Shaping a minibinder for a GyrI-like protein

The binder covers a surface of loops and a helical stretch, where acidic side chains mingle with aromatic ones. The target is a GyrI-like small molecule binding protein from Micromonosporaceae, and the binder has 68 residues in three helices.

Target sequence: MTGPVAHGALLLSINYGMFTFRDRWCDAGDDDGARQASRRTVVGASTYQVVAQAMSDRARLTVRVWAVRPASAEPGWDGTHEMELHCPTGEMVADEIAGGSPEVVRLPEPGVYGLRAHWRDRESTHEEIIRAIGDGEAVERLHGKEQFLFDMWRIGPLPPEDDDEEFQEELAHWS

Starting binder: PSRLFLKMQRYFLRYAARRVAKGDDLSTVLSELRRKFRLIAEKLGYSDAEFERAWAEMRAYIVEKLAQ

Modelled complex:
Amino acid sequence: MTGPVAHGALLLSINYGMFTFRDRWCDAGDDDGARQASRRTVVGASTYQVVAQAMSDRARLTVRVWAVRPASAEPGWDGTHEMELHCPTGEMVADEIAGGSPEVVRLPEPGVYGLRAHWRDRESTHEEIIRAIGDGEAVERLHGKEQFLFDMWRIGPLPPEDDDEEFQEELAHWS
Amino acid sequence: PSRLFLKMQRYFLRYAARRVAKGDDLSTVLSELRRKFRLIAEKLGYSDAEFERAWAEMRAYIVEKLAQ
Repeated sequence: MTGPVAHGALLLSINYGMFTFRDRWCDAGDDDGARQASRRTVVGASTYQVVAQAMSDRARLTVRVWAVRPASAEPGWDGTHEMELHCPTGEMVADEIAGGSPEVVRLPEPGVYGLRAHWRDRESTHEEIIRAIGDGEAVERLHGKEQFLFDMWRIGPLPPEDDDEEFQEELAHWS
Repeated sequence: PSRLFLKMQRYFLRYAARRVAKGDDLSTVLSELRRKFRLIAEKLGYSDAEFERAWAEMRAYIVEKLAQ
């Protein structure tokens, strides 16, 4: 009923046709499971990474955080897909593969989150960029036309890690 | 690399090998190990840049050893 409890947006520099969205404290490296899922569903996830398949050099990512799952997907988008993401700190970043990992949004608390990804204008933007090759002004006007929208809501606490007690014992030895 | 770092490499490798042998996904395990390593790095006073370099080295070691 009410609006989102947090939101953020970035214009991302896309390299190699994809970007990663994750909690900053999670691994940034290659995640074959998330990447393979994204090939089937445009946006896909493993436990700690979301990977999105983009078709232009500069795509806009908007993230909205809700108190409860929105009952339906936002109208006006080309496709959607739901997934889950574990967010241990709530500091959410997007990886620009050739660049840094700018923060997109701060979640109100850590947890396991539901995520509904929406995307639009992926293929049409790609086609327009191809038609605009050699016209830098036309290409610049297309930056951000390809869009992703992630709606997120907390569904529960993170499960405990299997070996936390073992790690704490080992940490004591490492003093 | 310090003696402590080398001890952490051996422990983290054993931990990752055990988790993967149980069928857990390596990328999941690496995310959990990064968080554990961050806690240690904070206690040791690492800057963010020092942490990222050390984590990159730790990650590469684990991936290399598990691939053989």

All structures and outcomes here are computed, not measured. Each step mutates the parent sequence, meaning the best binder so far.

1. K7F+R14Q replaces two helix 1 residues that have no steady contact with the target. How does binding change? Result: Predicted binding erodes sharply. No reliable pose emerges, and the original contacts do not explain why.

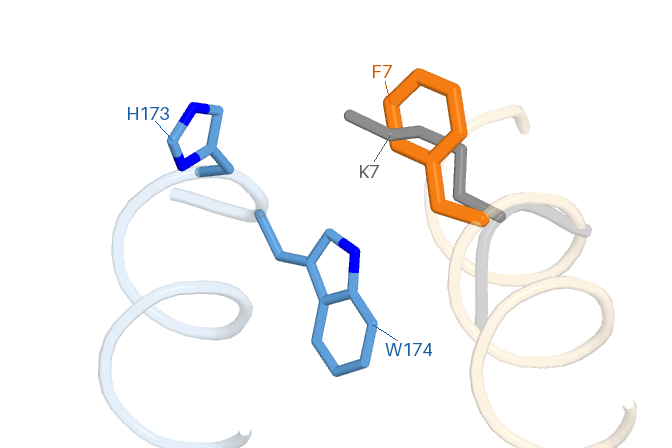
K7F is overlaid on the parent pose near target H173 and W174, with the old side chain gray, the new one orange and target residues blue. Throughout, dashed lines are the polar contacts of just the one model drawn; only those that persist from model to model count as bonds in the text.

2. Y11M+S31D+R34M+K36Y alters Y11 in helix 1, which rests on target F167, E170 and W174. In helix 2, S31 and R34 hydrogen-bond to target loop backbone, and K36 pairs with target E161 and D164. Which binds more strongly, variant or parent? Result: The parent, by a wide predicted margin. The variant has no dependable pose. Lost aromatic packing, lost salt bridges or a new acid near target D27 could each contribute.

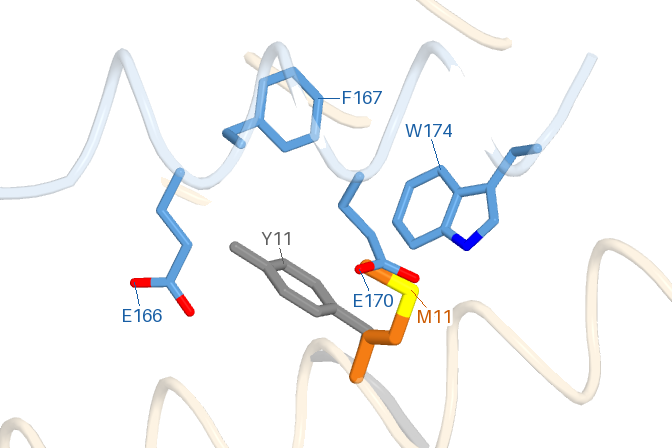
Y11M is overlaid on the parent pose beside target F167, E170 and W174.

3. Y11R+K36S replaces the same tyrosine and lysine, both of which touch target F167. Where does the variant land relative to the parent sequence? Result: Far below it in the prediction. The binder cannot be placed with confidence, suggesting that the ring, the lysine or both help seat it.

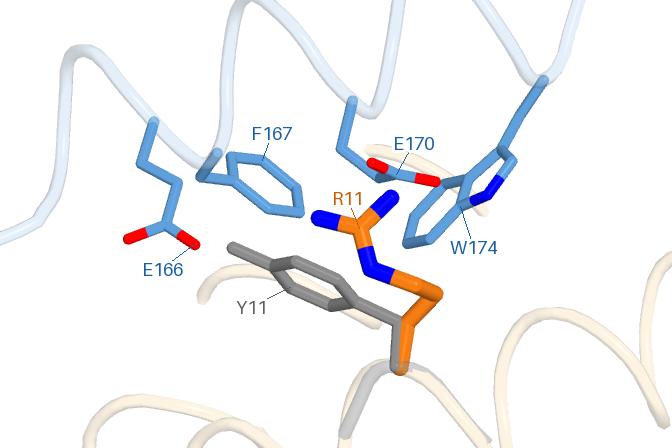
Y11R is overlaid on the parent pose near target E166, F167, E170 and W174.

4. K7V+E32K+R34K+I40V changes the unengaged K7 and three helix 2 residues. E32 hydrogen-bonds to target Y48 near acidic E161, R34 binds the backbone of target R24 and C26, and I40 lies against target F167, L171 and W174. What happens to binding? Result: Predicted binding improves, and this variant becomes the parent sequence. V7 meets target E170 and W174, K34 keeps the backbone bonds, V40 retains only target F167, and K32 grazes target Y48 and D162. Added packing and relief of charge repulsion may help, but no mutation is tested alone.

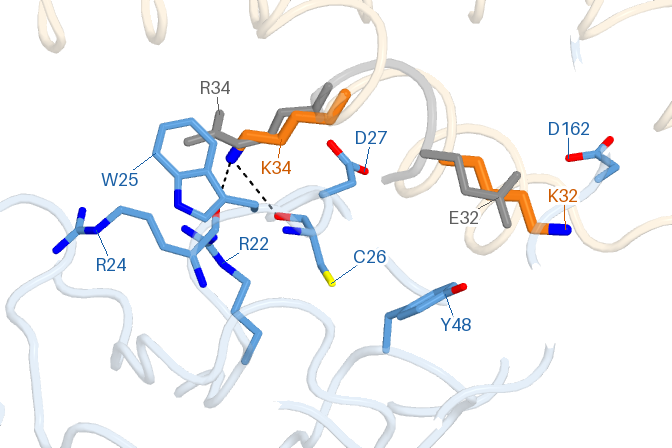
R34K and E32K appear with target R24, C26, Y48 and D162.

5. V7F enlarges the helix 1 valine that touches target E170 and W174. Which is the stronger binder? Result: The parent is predicted to be much stronger. No convincing pose is found for the variant, perhaps because the bulky ring crowds the target helix.

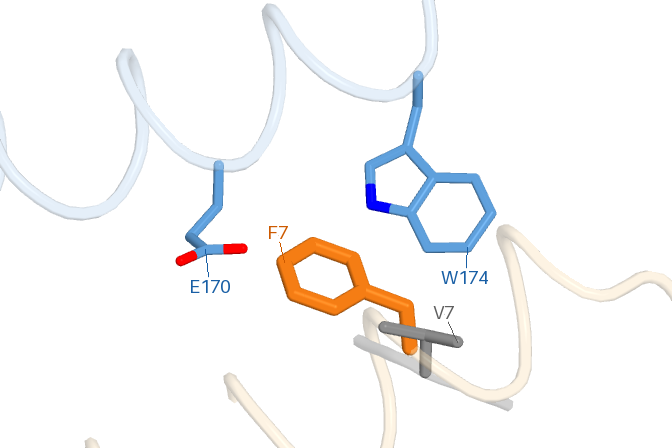
V7F is shown beside target E170 and W174.

6. V7E puts an acid in place of that valine, beside target E170 and W174. Where does this variant rank? Result: Above the parent in predicted binding, so it is carried forward. E7 hydrogen-bonds to target H173, and binder M8, Y11 and F12 regain contacts with target W174 that lapse in step 4. A polar partner for the histidine may settle helix 1 against the tryptophan.

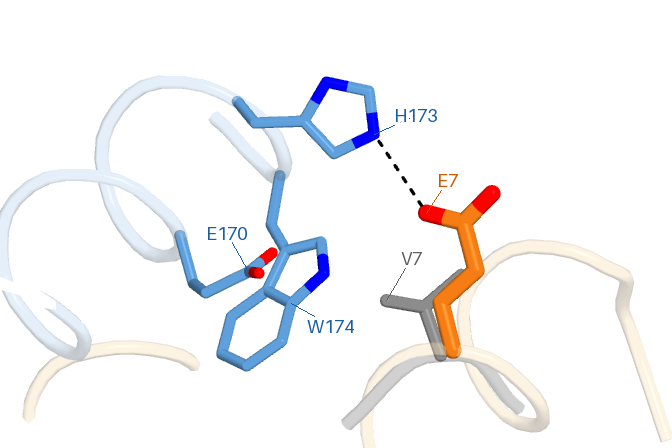
V7E is shown with target E170, H173 and W174.

7. E7P+K32T replaces the glutamate bonded to target H173 and a lysine that brushes target Y48. How is binding affected? Result: It is expected to weaken greatly. The pose is uncertain; proline cannot make the glutamate's hydrogen bond and may distort helix 1.

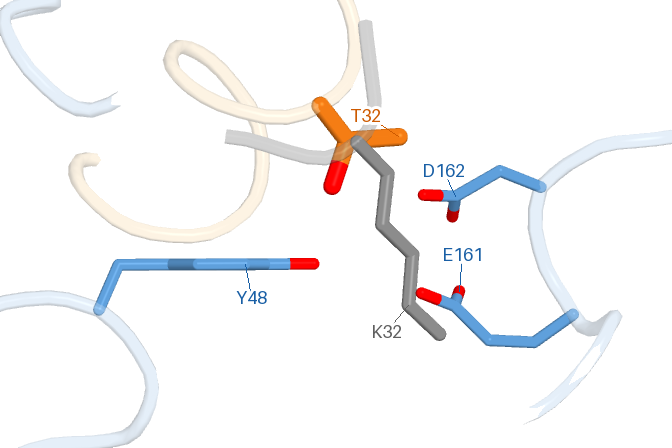
K32T appears near target Y48, E161 and D162.

8. F12L+L30W+K36S+K43R spans helices 1 and 2. F12 touches target W174, L30 target D27, K36 target F167, and K43 target L171 and S175. Does variant or parent bind better? Result: The prediction strongly favors the parent. With no trustworthy variant pose, lost packing at binder positions 12 and 36 or crowding at 30 are only possibilities.

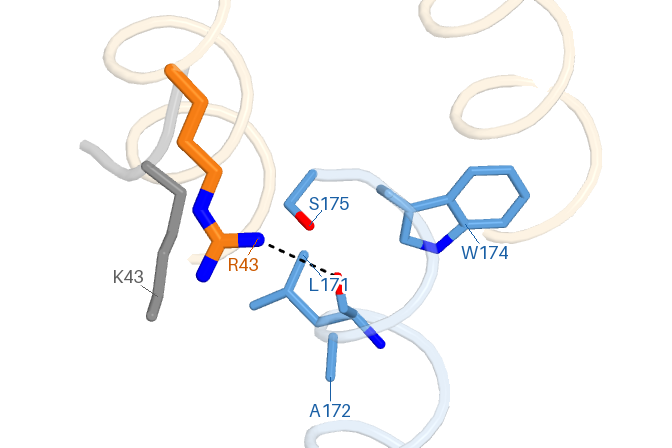
K43R appears with target L171, W174 and S175.

9. E7K+Y11M+K34R+V40I restores three starting residues and removes a ring. E7 bonds to target H173, Y11 to target D164, and K34 to target loop backbone, while Y11 and V40 both touch target F167 and W174. Where does the variant stand? Result: Far below the parent in modelled binding. It finds no reliable pose. As in steps 2 and 3, loss of the Y11 ring is a suspect, though never isolated.

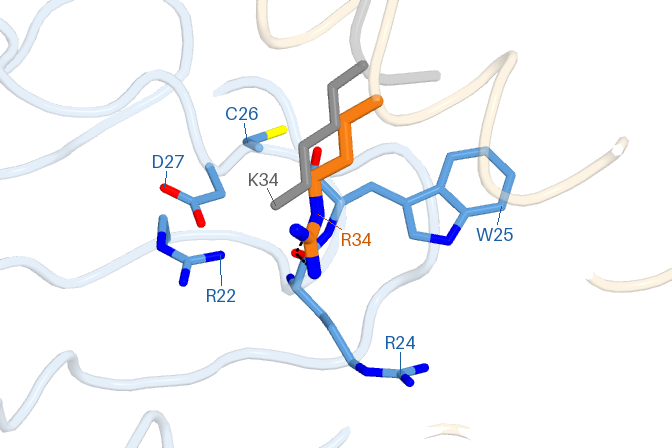
K34R is shown beside target R22, R24, W25 and C26.

10. S27G removes a small helix 2 side chain that rests against target D31. What does this do to binding? Result: Computed binding drops steeply. G27 only skims the target, binder K34 loses target C26, and binder R35 loses its hydrogen bond to target Y48. Glycine's flexibility may loosen this end of the helix.

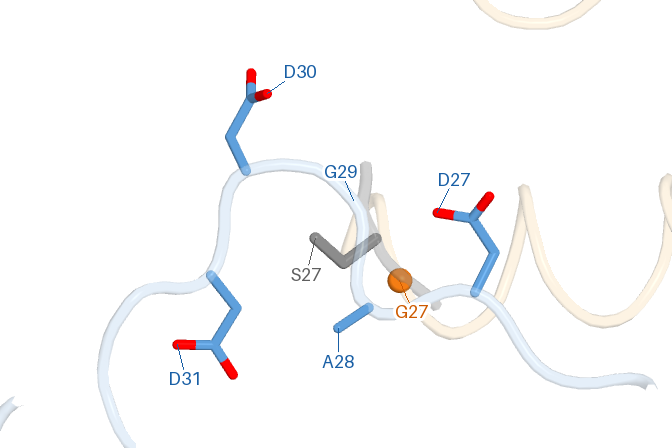
S27G is shown along target residues D27 through D31.

11. T28D+V40A changes two helix 2 residues: T28 lies on target Y48, and V40 on target F167, L171 and W174. Which sequence binds more tightly? Result: The parent, with a large predicted lead. D28 gains a hydrogen bond to target T47, but A40 keeps only target W174, and binder K34 loses much of its hold on the target loop. An extra acid may suit this acidic surface poorly, though the two effects cannot be separated.

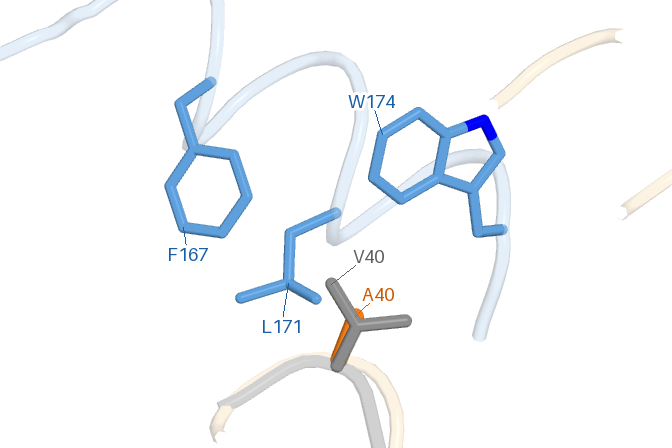
V40A appears with target F167, L171 and W174.

12. Y11F+T28A+K34R+V40A removes the Y11 hydroxyl, where that residue bonds to target D164, and alters residues touching target Y48, C26 and L171, respectively. Where does it fall against the parent sequence? Result: Below it in the prediction. F11 retains aromatic packing, A28 still meets target Y48, and R34 binds the loop backbone, but A40 makes little contact. Binder R14 also loses its salt bridge to target E166, so several small losses may add up.

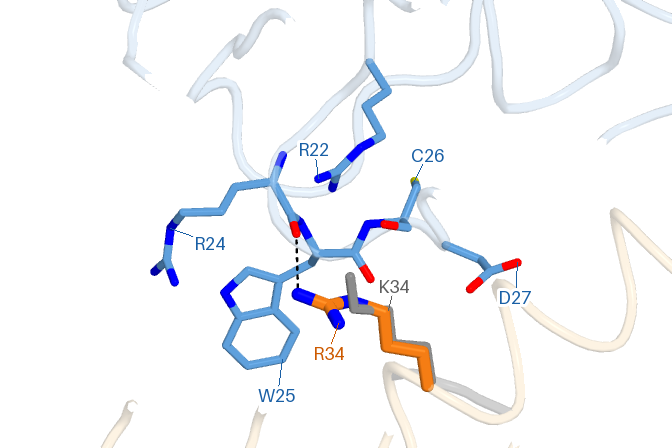
K34R appears near target R24, W25 and C26.

13. K43T shortens a helix 2 residue lying against target L171 and S175. How does binding respond? Result: Predicted binding stays about the same, and the parent sequence is kept. T43 touches the same residues, suggesting that lysine's length and charge matter little here.

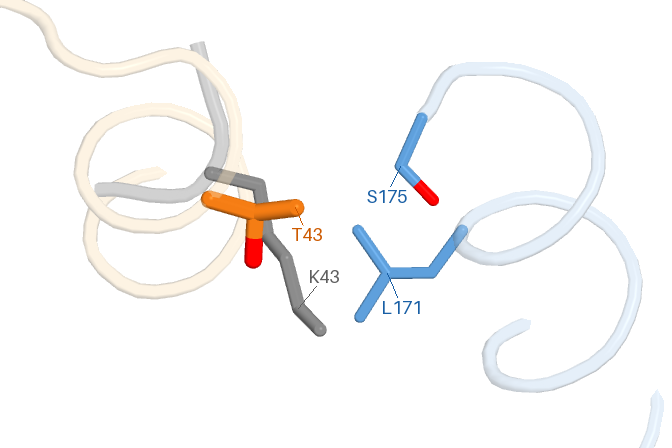
K43T is shown beside target L171 and S175.

14. L4V+R18M+K32Q+R59E reaches all three helices. L4 touches target W174, K32 grazes target Y48, and R18 and R59 form salt bridges with target E166 and D27. Which is stronger, variant or parent? Result: The parent is computed to be far stronger. The variant's placement is unresolved. Removing positive charges and putting an acid opposite target D27 probably both cost it.

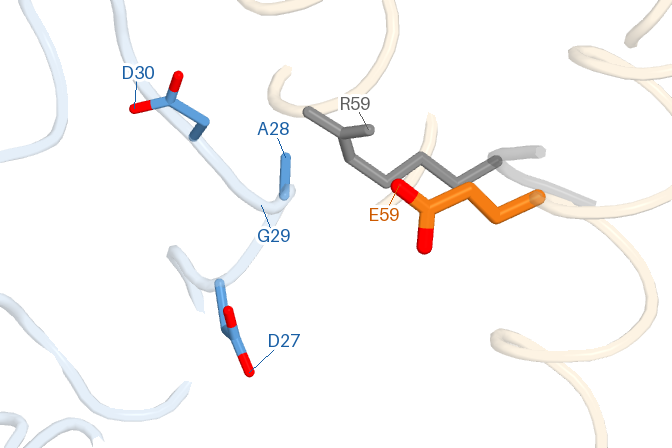
R59E is shown near target D27, A28, G29 and D30.

15. K34R+R35S+R38Q+R59L changes three helix 2 residues around target W25, plus the arginine paired with target D27. R35 also bonds to target Y48 and E161. Where does this variant land? Result: Far below the parent in predicted binding. No credible pose forms, plausibly because the three lost arginines supply both packing and complementary charge.

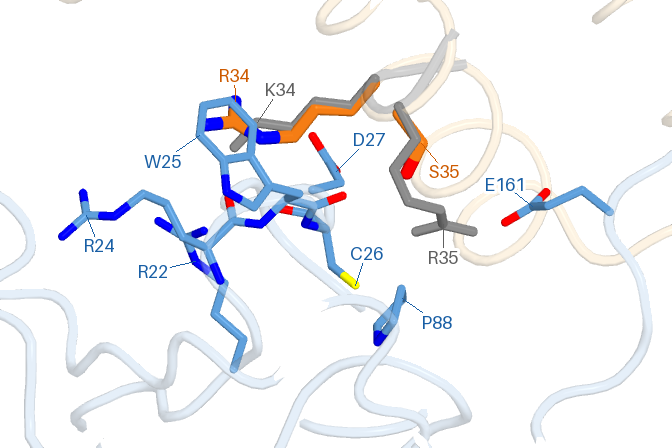
R35S and K34R are overlaid on the parent pose near target W25, C26, P88 and E161.

16. V40G+V63K removes the helix 2 side chain touching target F167, L171 and W174, and replaces a helix 3 valine with no steady target contact. What is the effect on binding? Result: Predicted binding improves, and both mutations are kept. G40 scarcely reaches the target, and K63 makes no lasting contact. Binder E7, Y11 and Y15 gain packing on target W174, E170 and D163, respectively, while some polar bonds disappear. The helices may settle differently, or added positive charge may help; the contacts do not decide it.

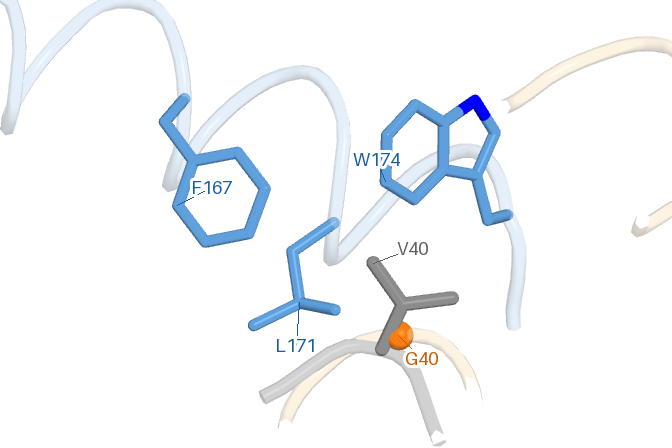
V40G is shown with target F167, L171 and W174.

The best design comes from step 16 and carries K7E+E32K+R34K+I40G+V63K relative to the start. It is predicted to bind far better than the starting binder, with a confidently modelled interface.

Final binder: PSRLFLEMQRYFLRYAARRVAKGDDLSTVLSKLKRKFRLGAEKLGYSDAEFERAWAEMRAYIKEKLAQ

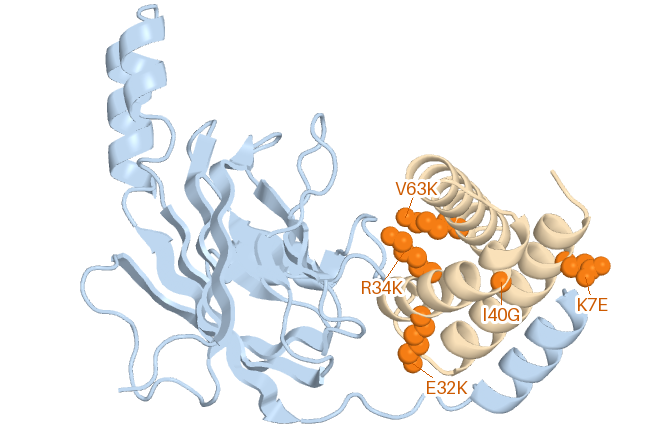
The final complex shows the target in pale blue and the binder in pale orange, with side chains that differ from the start as orange spheres.

The predictions favor a helix 1 that surrounds target W174 with hydrophobic L4, M8, Y11 and F12, probably with a ring needed at 11. Glutamate is favored at binder position 7, although its bond to target H173 is absent from the final model. On helix 2, they favor serines at 27 and 31 for backbone hydrogen bonds, and long basic side chains at 34, 35 and 38 around target W25. Binder R18, R19, R35 and R59 complement target E166, D162, E161 and D27. Many of these roles rest on contacts and combined mutations only.

Binder position 43 tolerates threonine, and 40 accepts glycine, at least alongside K63. The clearest things to avoid are phenylalanine at 7 and glycine at 27. Combinations that remove the ring at 11, strip interface arginines or add acids at 28, 31 or 59 are also disfavored.